# A nanobody against a helical face of Skp

The nanobody covers a helical surface of Skp, a bacterial chaperone for outer membrane proteins, where hydrophobic side chains lie among polar ones. All structures and binding effects described here, however plausible, are computed and not measured.

Target sequence: MKHLLLSLLFVFSAVSAQESKVGTIDIDYILGLMPELSAVQEQVTAYQTELSEGYAEKLSTYEKALQNYRDNESLLTLMQKKTKEDSLMVMQNELGQYQQNGNQLLALRQEDFMQPLYTKVGQSLERVAEAGGYTQVLLRDNNVVYIDNRFDLTLAVLKDLGIEVPKEQE

Starting nanobody: EVQLQASGGGLVQAGGSLRLSCAASRSISRALSMGWYRQAPGKQRELVASITSAGLTYYPDSVKGRFAISRDNAENTVYLQMNSLKPEDTAVYYCNTFVLGSPNFWGQGTQVTVSS

A model of the two together, with the target as the first chain:
């Protein structure tokens, strides 16, 4: 009885702790081979062009107002000069805010357009890592000083995604 | 914010060659793509070459076979080799990068003028 219970506990204890198996992945390389990347670039470029055209329109309006003020300044009363100068200052501040807001909006739009690609790679990585028994996968960047290439998952993820790696020309 | 400076433009006769350079103010090792664009007077800016982080290149039919893009991450520089130039290649040439979280505005370009 006592030896059977110890045998049962010993079998249960012999379910080994999972060994750590660490891999790496070069996500930037994978993203660079994804056919969806060109569509994302087109969308980002189109949005960037839209922002640039909006800025150019506001800049043109400001430049015309400034030139008109300079051309007619001698005809204005002191109160009229102050009113025009305050209006020009508001326009100048709006230009600065438009550019800063545009940069922030562009960065957010880039991330939004990339999200489907990240999801696709992440799901593929999960499948490949689970099938290979990996417990952690690190981005292959400057923080990875050494890795055995047998534990790099980049090509396996590309294969799982159905993406052909370009062959060397030899 | 990545700042880009395009250079190497000039006046060249049809059939000639030019090599454009684009120096980045920061590392381009995380750029997913880099590209060359051109804008002729009265026309929209158009892509003429791109190269991805995997080295995959793209060219529209108008320049395919004549233009070659390359990147040197160690030098933070992108190149455009332009061969067999035609008068219709006359434009201001700009470079751009696609780095997540690092939006770029179009800076100054470099003028390329191809005489017949």
């Amino acid at each position: 009885m006592k030896h059977l219970l110890l045998s049962l506990l010993f079998v249960f204890s012999a379910v080994s702790a999972q060994e750590s198996k660490v891999g790496t992945i070069d996500i930037d390389y994978i993203l660079g081979l994804m056919p969806e990347l060109s569509a994302v670039q087109e969308q980002v470029t189109a949005y960037q062009t839209e922002l640039s055209e909006g800025y150019a329109e506001k800049l043109s309006t400001y430049e015309k107002a400034l030139q008109n003020y300079r051309d007619n300044e001698s005809l204005l009363t002191l109160m009229q000069k102050k009113t025009k100068e305050d209006s020009l200052m508001v326009m100048q501040n709006e230009l600065g805010q438009y550019q800063q807001n545009g940069n922030q909006l562009l960065a957010l739009r880039q991330e939004d357009f990339m999200q489907p690609l990240y999801t696709k790679v992440g799901q593929s990585l999960e499948r490949v890592a689970e099938a290979g028994g990996y417990t952690q996968v690190l981005l292959r960047d400057n923080n990875v000083v050494y890795i055995d290439n047998r534990f790099d998952l980049t090509l396996a993820v590309l294969k799982d995604l159905g993406i052909e790696v370009p062959k060397e020309q030899e | 914010e990545v700042q880009l400076q395009a250079s190497g433009g000039g006046l060249v006769q049809a059939g000639g060659s030019l090599r454009l350079s684009c120096a980045a103010s920061r590392s381009i090792s995380r750029a997913l793509s880099m590209g060359w664009y051109r804008q002729a007077p009265g026309k929209q800016r158009e892509l003429v070459a791109s190269i991805t982080s995997a080295g995959l290149t793209y060219y529209p039919d108008s320049v395919k076979g004549r233009f070659a893009i390359s990147r040197d991450n160690a030098e933070n520089t992108v190149y455009l080799q332009m061969n067999s130039l035609k008068p219709e290649d006359t434009a201001v040439y700009y470079c751009n990068t696609f780095v997540l979280g690092s939006p770029n505005f179009w800076g100054q370009g470099t003028q390329v003028t191809v005489s017949s």

Numbering is sequential along each chain and follows no antibody scheme. Initially, CDR1 reaches target D28, L31 and Q41, CDR2 lies around target G32, and CDR3 spans two helical segments that include target L37 and M114. Each variant is compared with its parent, the best design up to that point.

## The CDR2 turn and the flank of CDR3

By the model's reckoning, the S53R variant is a far weaker binder than the parent. The CDR2 serine hydrogen-bonds to the backbone of target D28, whereas the arginine variant has no reliable pose. A long side chain may not fit so close to the helix.

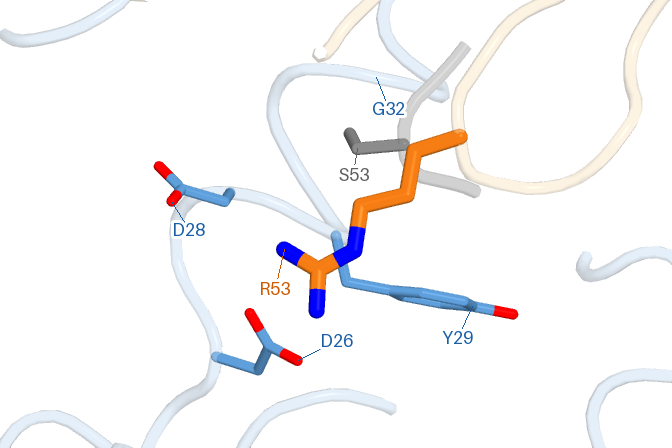
S53R near target D28, Y29 and G32, with the old side chain gray, the new one orange and target residues blue. The close-ups each come from a single predicted structure, whose polar contacts are dashed; the text goes by what most predictions agree on, which may be fewer bonds.

Carrying F105L in CDR3, the binder is predicted to interact more strongly than the parent. The phenylalanine makes no steady contact, but the leucine packs against target L51 and Q99, and its backbone hydrogen-bonds to target N103. Binder Y37 and W106 also gain packing on target T45, and W106 bonds to target T49, suggesting that the smaller residue lets this flank settle closer. F105L is retained.

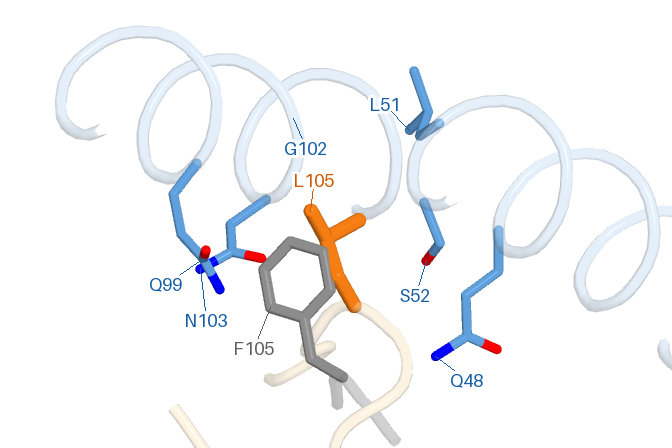
F105L with target L51, Q99 and N103.

The CDR2 pair A54Y and L56I likely binds much more loosely than the parent. Binder A54 nestles against target Y29, G32 and L33, while L56 only grazes target G32 and P166. The variant cannot be placed with confidence. Crowding by tyrosine is plausible, although the two replacements are not separated.

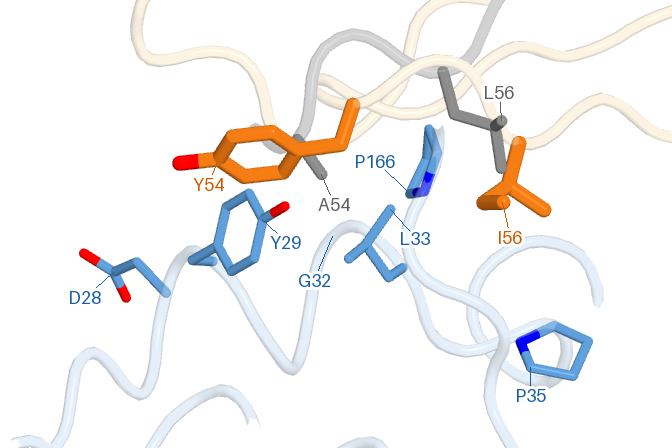
A54Y and L56I near target Y29, G32, L33 and P166.

Combining A54I with P103Y yields a severely compromised binder in the prediction. The alanine's packing around target G32 and the CDR3 proline's packing on target L106 and A107 give way to an uncertain pose. Both replacements add bulk, and either could obstruct docking.

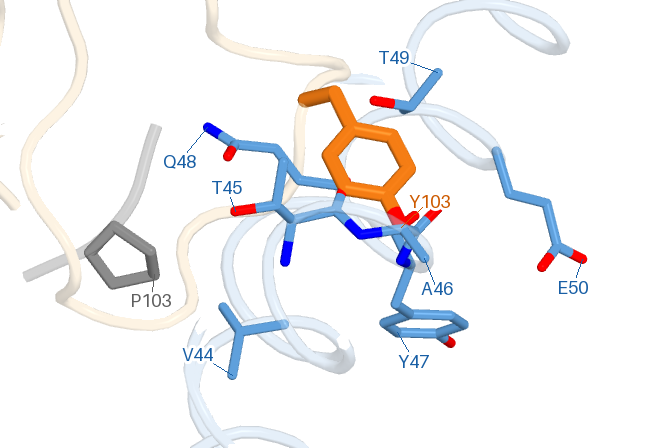
P103Y overlaid on the parent's pose, near target V44, T45 and Q48.

## Position 33 and the loops beside it

The S33T variant is modelled as a much weaker binder than the parent. This CDR1 serine now makes only glancing contact with target Q41, and threonine leaves no dependable pose. Branching near the backbone may disturb the loop, but so faint a contact does not explain the size of the loss.

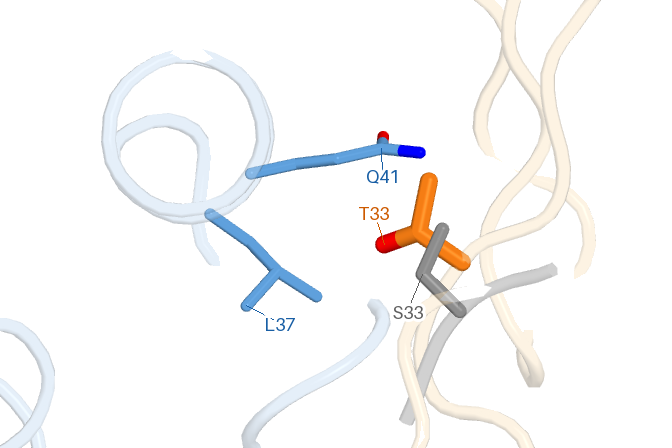
S33T beside target L37 and Q41.

With S33N and P103G, the computed interaction is stronger than the parent's. The longer asparagine hydrogen-bonds to target Q41, and glycine trades the proline's packing on target L106 and A107 for a backbone hydrogen bond to target Q110. Binder N96 also gains a bond to target Q41, the V99 backbone bonds to target Q110, and R30 packs on target D28. Binder L32 loses target M114, and Y37 loses target T45. Greater reach and a more flexible CDR3 may both contribute, and the pair is carried forward together.

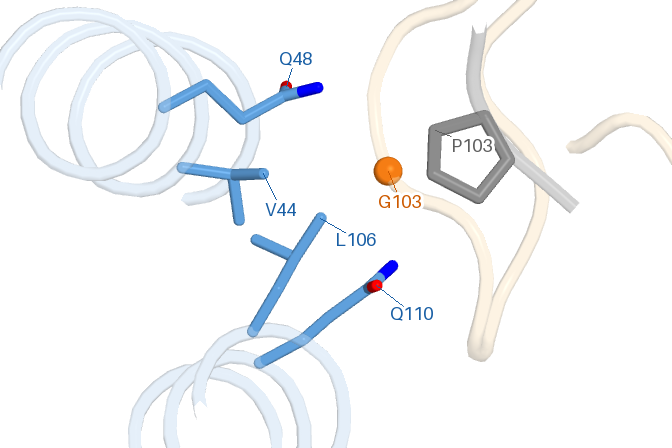
P103G with target V44, Q48, L106 and Q110, the earlier binder overlaid on the new pose.

Binding with R30N and F98S is expected to be far looser than the parent's. In the parent, R30 of CDR1 forms a salt bridge with target D28, and F98 of CDR3 lies against target L37, Q41, V44 and Q110. No convincing pose emerges once both the charge and the ring are removed, and the share of each is unresolved.

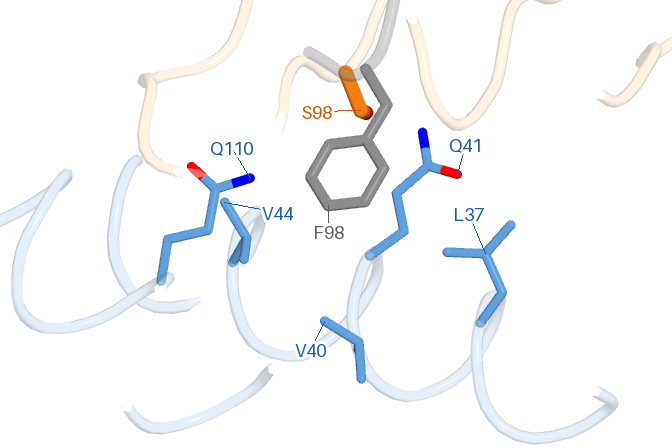
F98S overlaid on the parent's pose, with target L37, Q41, V44 and Q110.

## CDR2 and the nonpolar contacts

Variant A54D behaves in the model as a badly compromised binder, with no settled pose. Aspartate brings a charge to where the alanine's methyl group meets target Y29, G32 and L33, close to acidic target D28. Together with the tyrosine and isoleucine variants, this suggests a site suited to a small, uncharged residue.

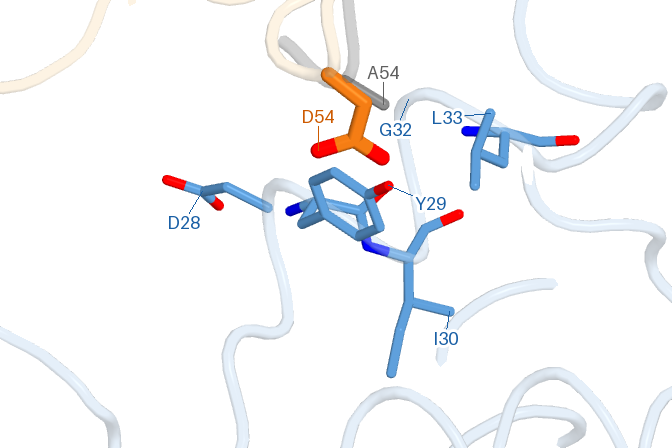
A54D overlaid on the parent's pose, near target D28, Y29, G32 and L33.

The model rates the T57I variant a stronger binder than the parent. Neither residue at this CDR2 position touches the target steadily, so the contacts leave the gain unexplained. T57I joins the parent.

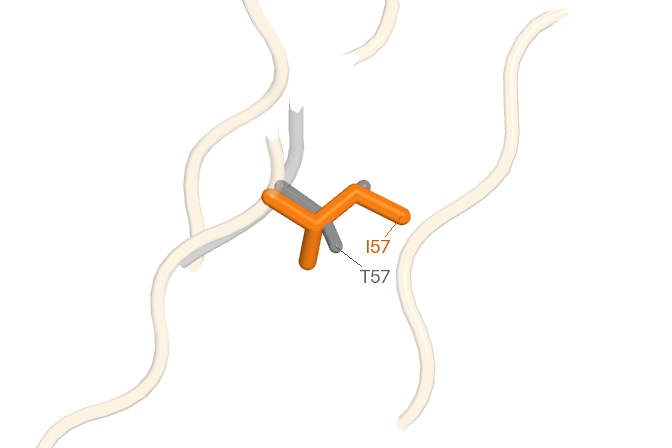
T57I, with no target residue near enough to be drawn.

Carrying F98L, the binder forms a predicted interaction much weaker than the parent's. Leucine still packs on target L37, Q41 and V44 but loses the phenylalanine's contacts with target V40 and Q110. Hydrophobicity alone thus seems insufficient, and the broad ring is probably needed to bridge the two helical segments.

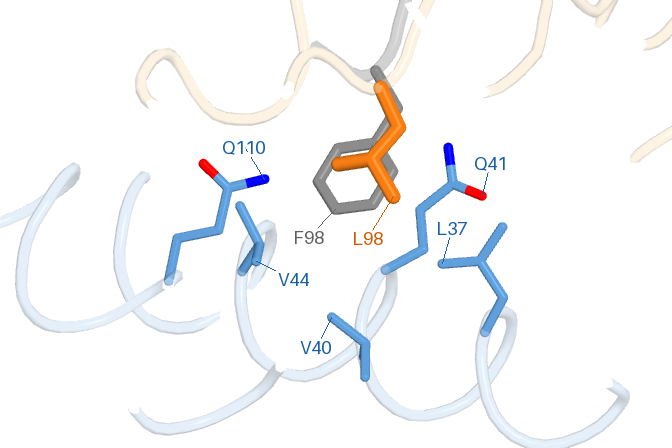
F98L among target L37, V40, Q41, V44 and Q110.

L32I in CDR1 likely leaves binding on par with the parent. Both isomers pack against target D28, L31 and L37, so this patch appears to accept either shape. The parent keeps its leucine.

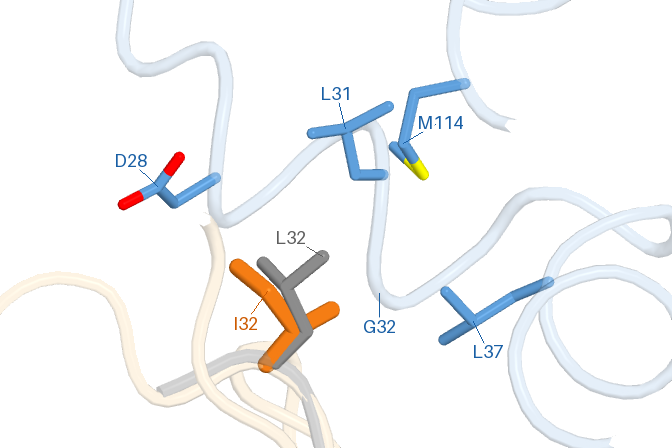
L32I against target D28, L31 and L37.

The L32P and G103M variant is computed to be a greatly impaired binder. The parent's leucine packs on target D28, L31 and L37 and its glycine backbone bonds to target Q110, but the variant finds no credible pose. Proline could distort CDR1, methionine could crowd CDR3, or both.

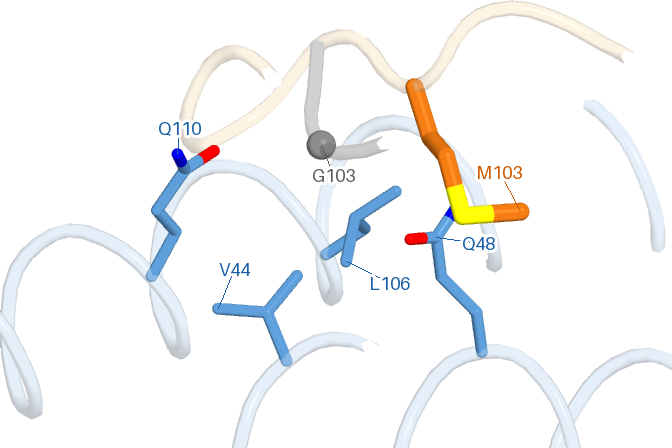
G103M overlaid on the parent's pose, near target V44, L106 and Q110.

## The polar contacts

By prediction, the N104D variant is a far weaker binder than the parent. This CDR3 asparagine hydrogen-bonds to target Q41, T45 and Q48, with a further bond from its backbone to Q48. Aspartate keeps all but the side-chain bond to target Q48. It cannot donate a hydrogen bond as the amide does, and its charge may be costly to bury.

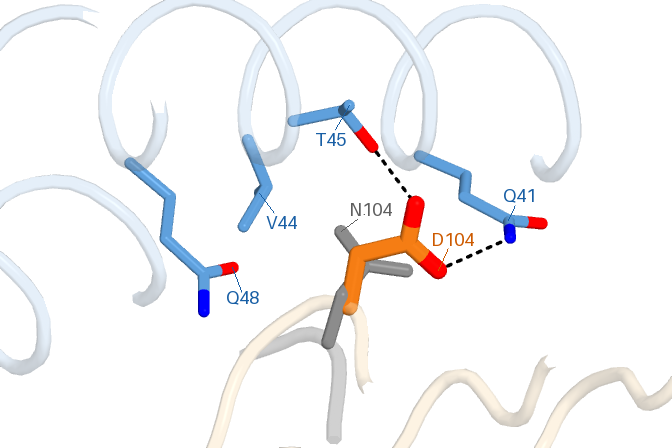
N104D with target Q41, T45 and Q48.

With R30S and V99P, the modelled interaction falls far below the parent's, and the pose is indeterminate. Serine cannot reproduce the arginine's salt bridge to target D28. Proline lacks a backbone NH and restricts the loop where valine's backbone bonds to target Q110. Either change could be responsible.

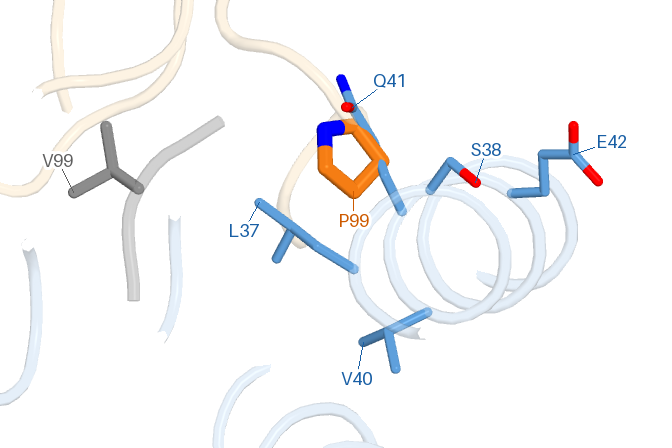
V99P overlaid on the parent's pose, near target L37, V40 and Q41.

T52I in CDR2 probably makes the binder much looser than the parent. Threonine both packs on target G32 and hydrogen-bonds to its backbone, while the isoleucine variant has no trustworthy pose. Loss of the hydroxyl, added bulk or both may account for this.

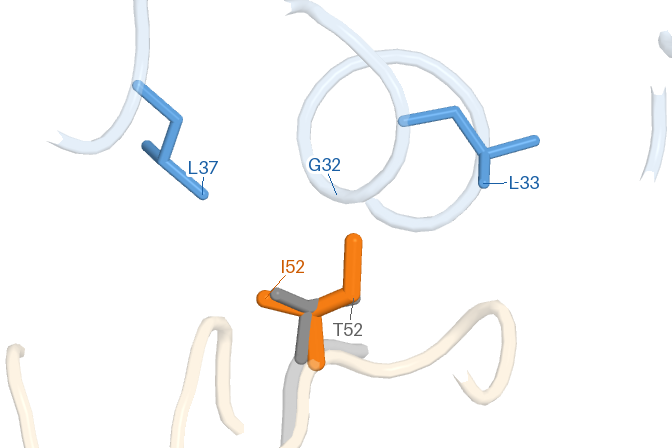
T52I overlaid on the parent's pose, near target G32, L33 and L37.

Pairing N33M with V99F gives a heavily compromised binder in the calculation. Methionine packs on target L37 in place of the asparagine's hydrogen bond to target Q41, while phenylalanine preserves the valine's backbone bond to target Q110. The missing polar contact is a reasonable suspect, though the larger residue at binder position 99 may also matter.

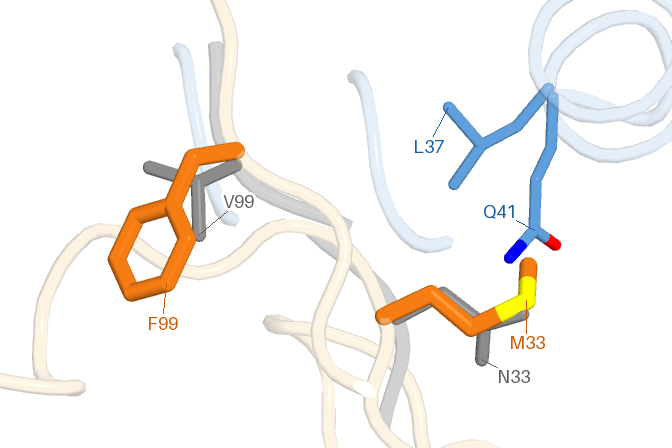
N33M and V99F with target L37 and Q41.

The model makes the N104R variant a far weaker binder than the parent. The asparagine's bonds to target Q41, T45 and Q48 give way to a pose too uncertain to interpret. Since aspartate also fares poorly, the site appears to prefer a compact, neutral amide to either charge.

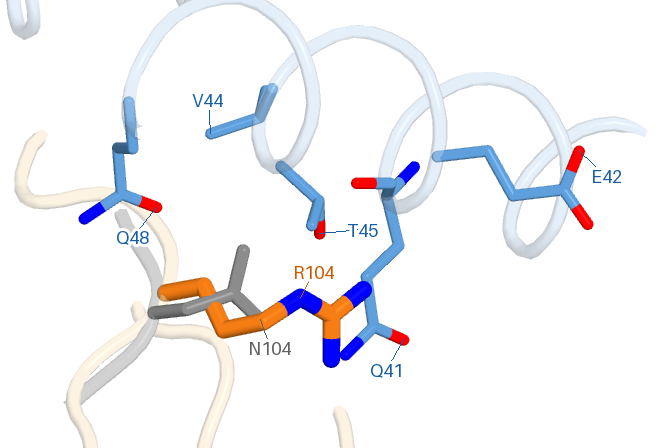
N104R overlaid on the parent's pose, near target Q41, T45 and Q48.

## The interface as a whole

The best design carries S33N, T57I, P103G and F105L. It has a confidently modelled interface and is predicted to bind far better than the starting nanobody.

Final nanobody: EVQLQASGGGLVQAGGSLRLSCAASRSISRALNMGWYRQAPGKQRELVASITSAGLIYYPDSVKGRFAISRDNAENTVYLQMNSLKPEDTAVYYCNTFVLGSGNLWGQGTQVTVSS

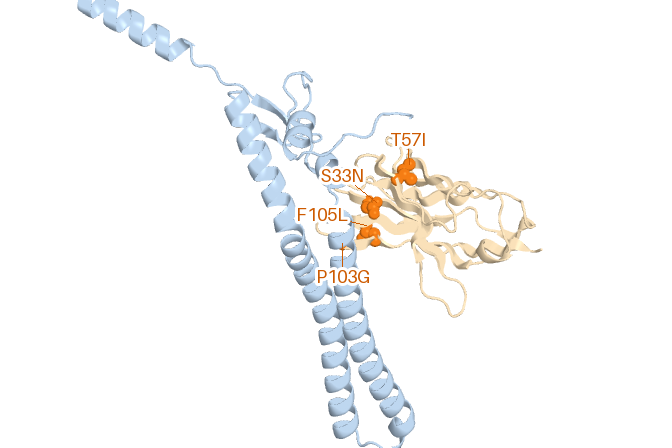
The final complex, with the target pale blue, the binder pale orange and side chains that differ from the start as orange spheres.

The predictions favor an aromatic ring at binder position 98, spanning target L37, V40, V44 and Q110, with neutral amides nearby. Binder N33, N96 and N104 converge on target Q41, and N104 also engages target T45 and Q48. Target Q110 is met by the backbone of binder V99, G101 and G103. Leucine is preferred to phenylalanine at binder position 105, although its contacts are not among those of the final interface, and isoleucine at 57 helps without a direct contact.

Around target G32, the predictions favor small residues: binder T52 and S53 to bond with the helix backbone, and A54 to pack closely. Leucine or isoleucine serves at binder position 32. The salt bridge from binder R30 to target D28 seems worth keeping, though it is only removed alongside other changes. The changes to avoid are bulk or charge at binder positions 52 to 54, a smaller side chain at 98 and either charge at 104. Large residues at 103 and prolines at 32 or 99 are also suspect, on the evidence of paired replacements alone.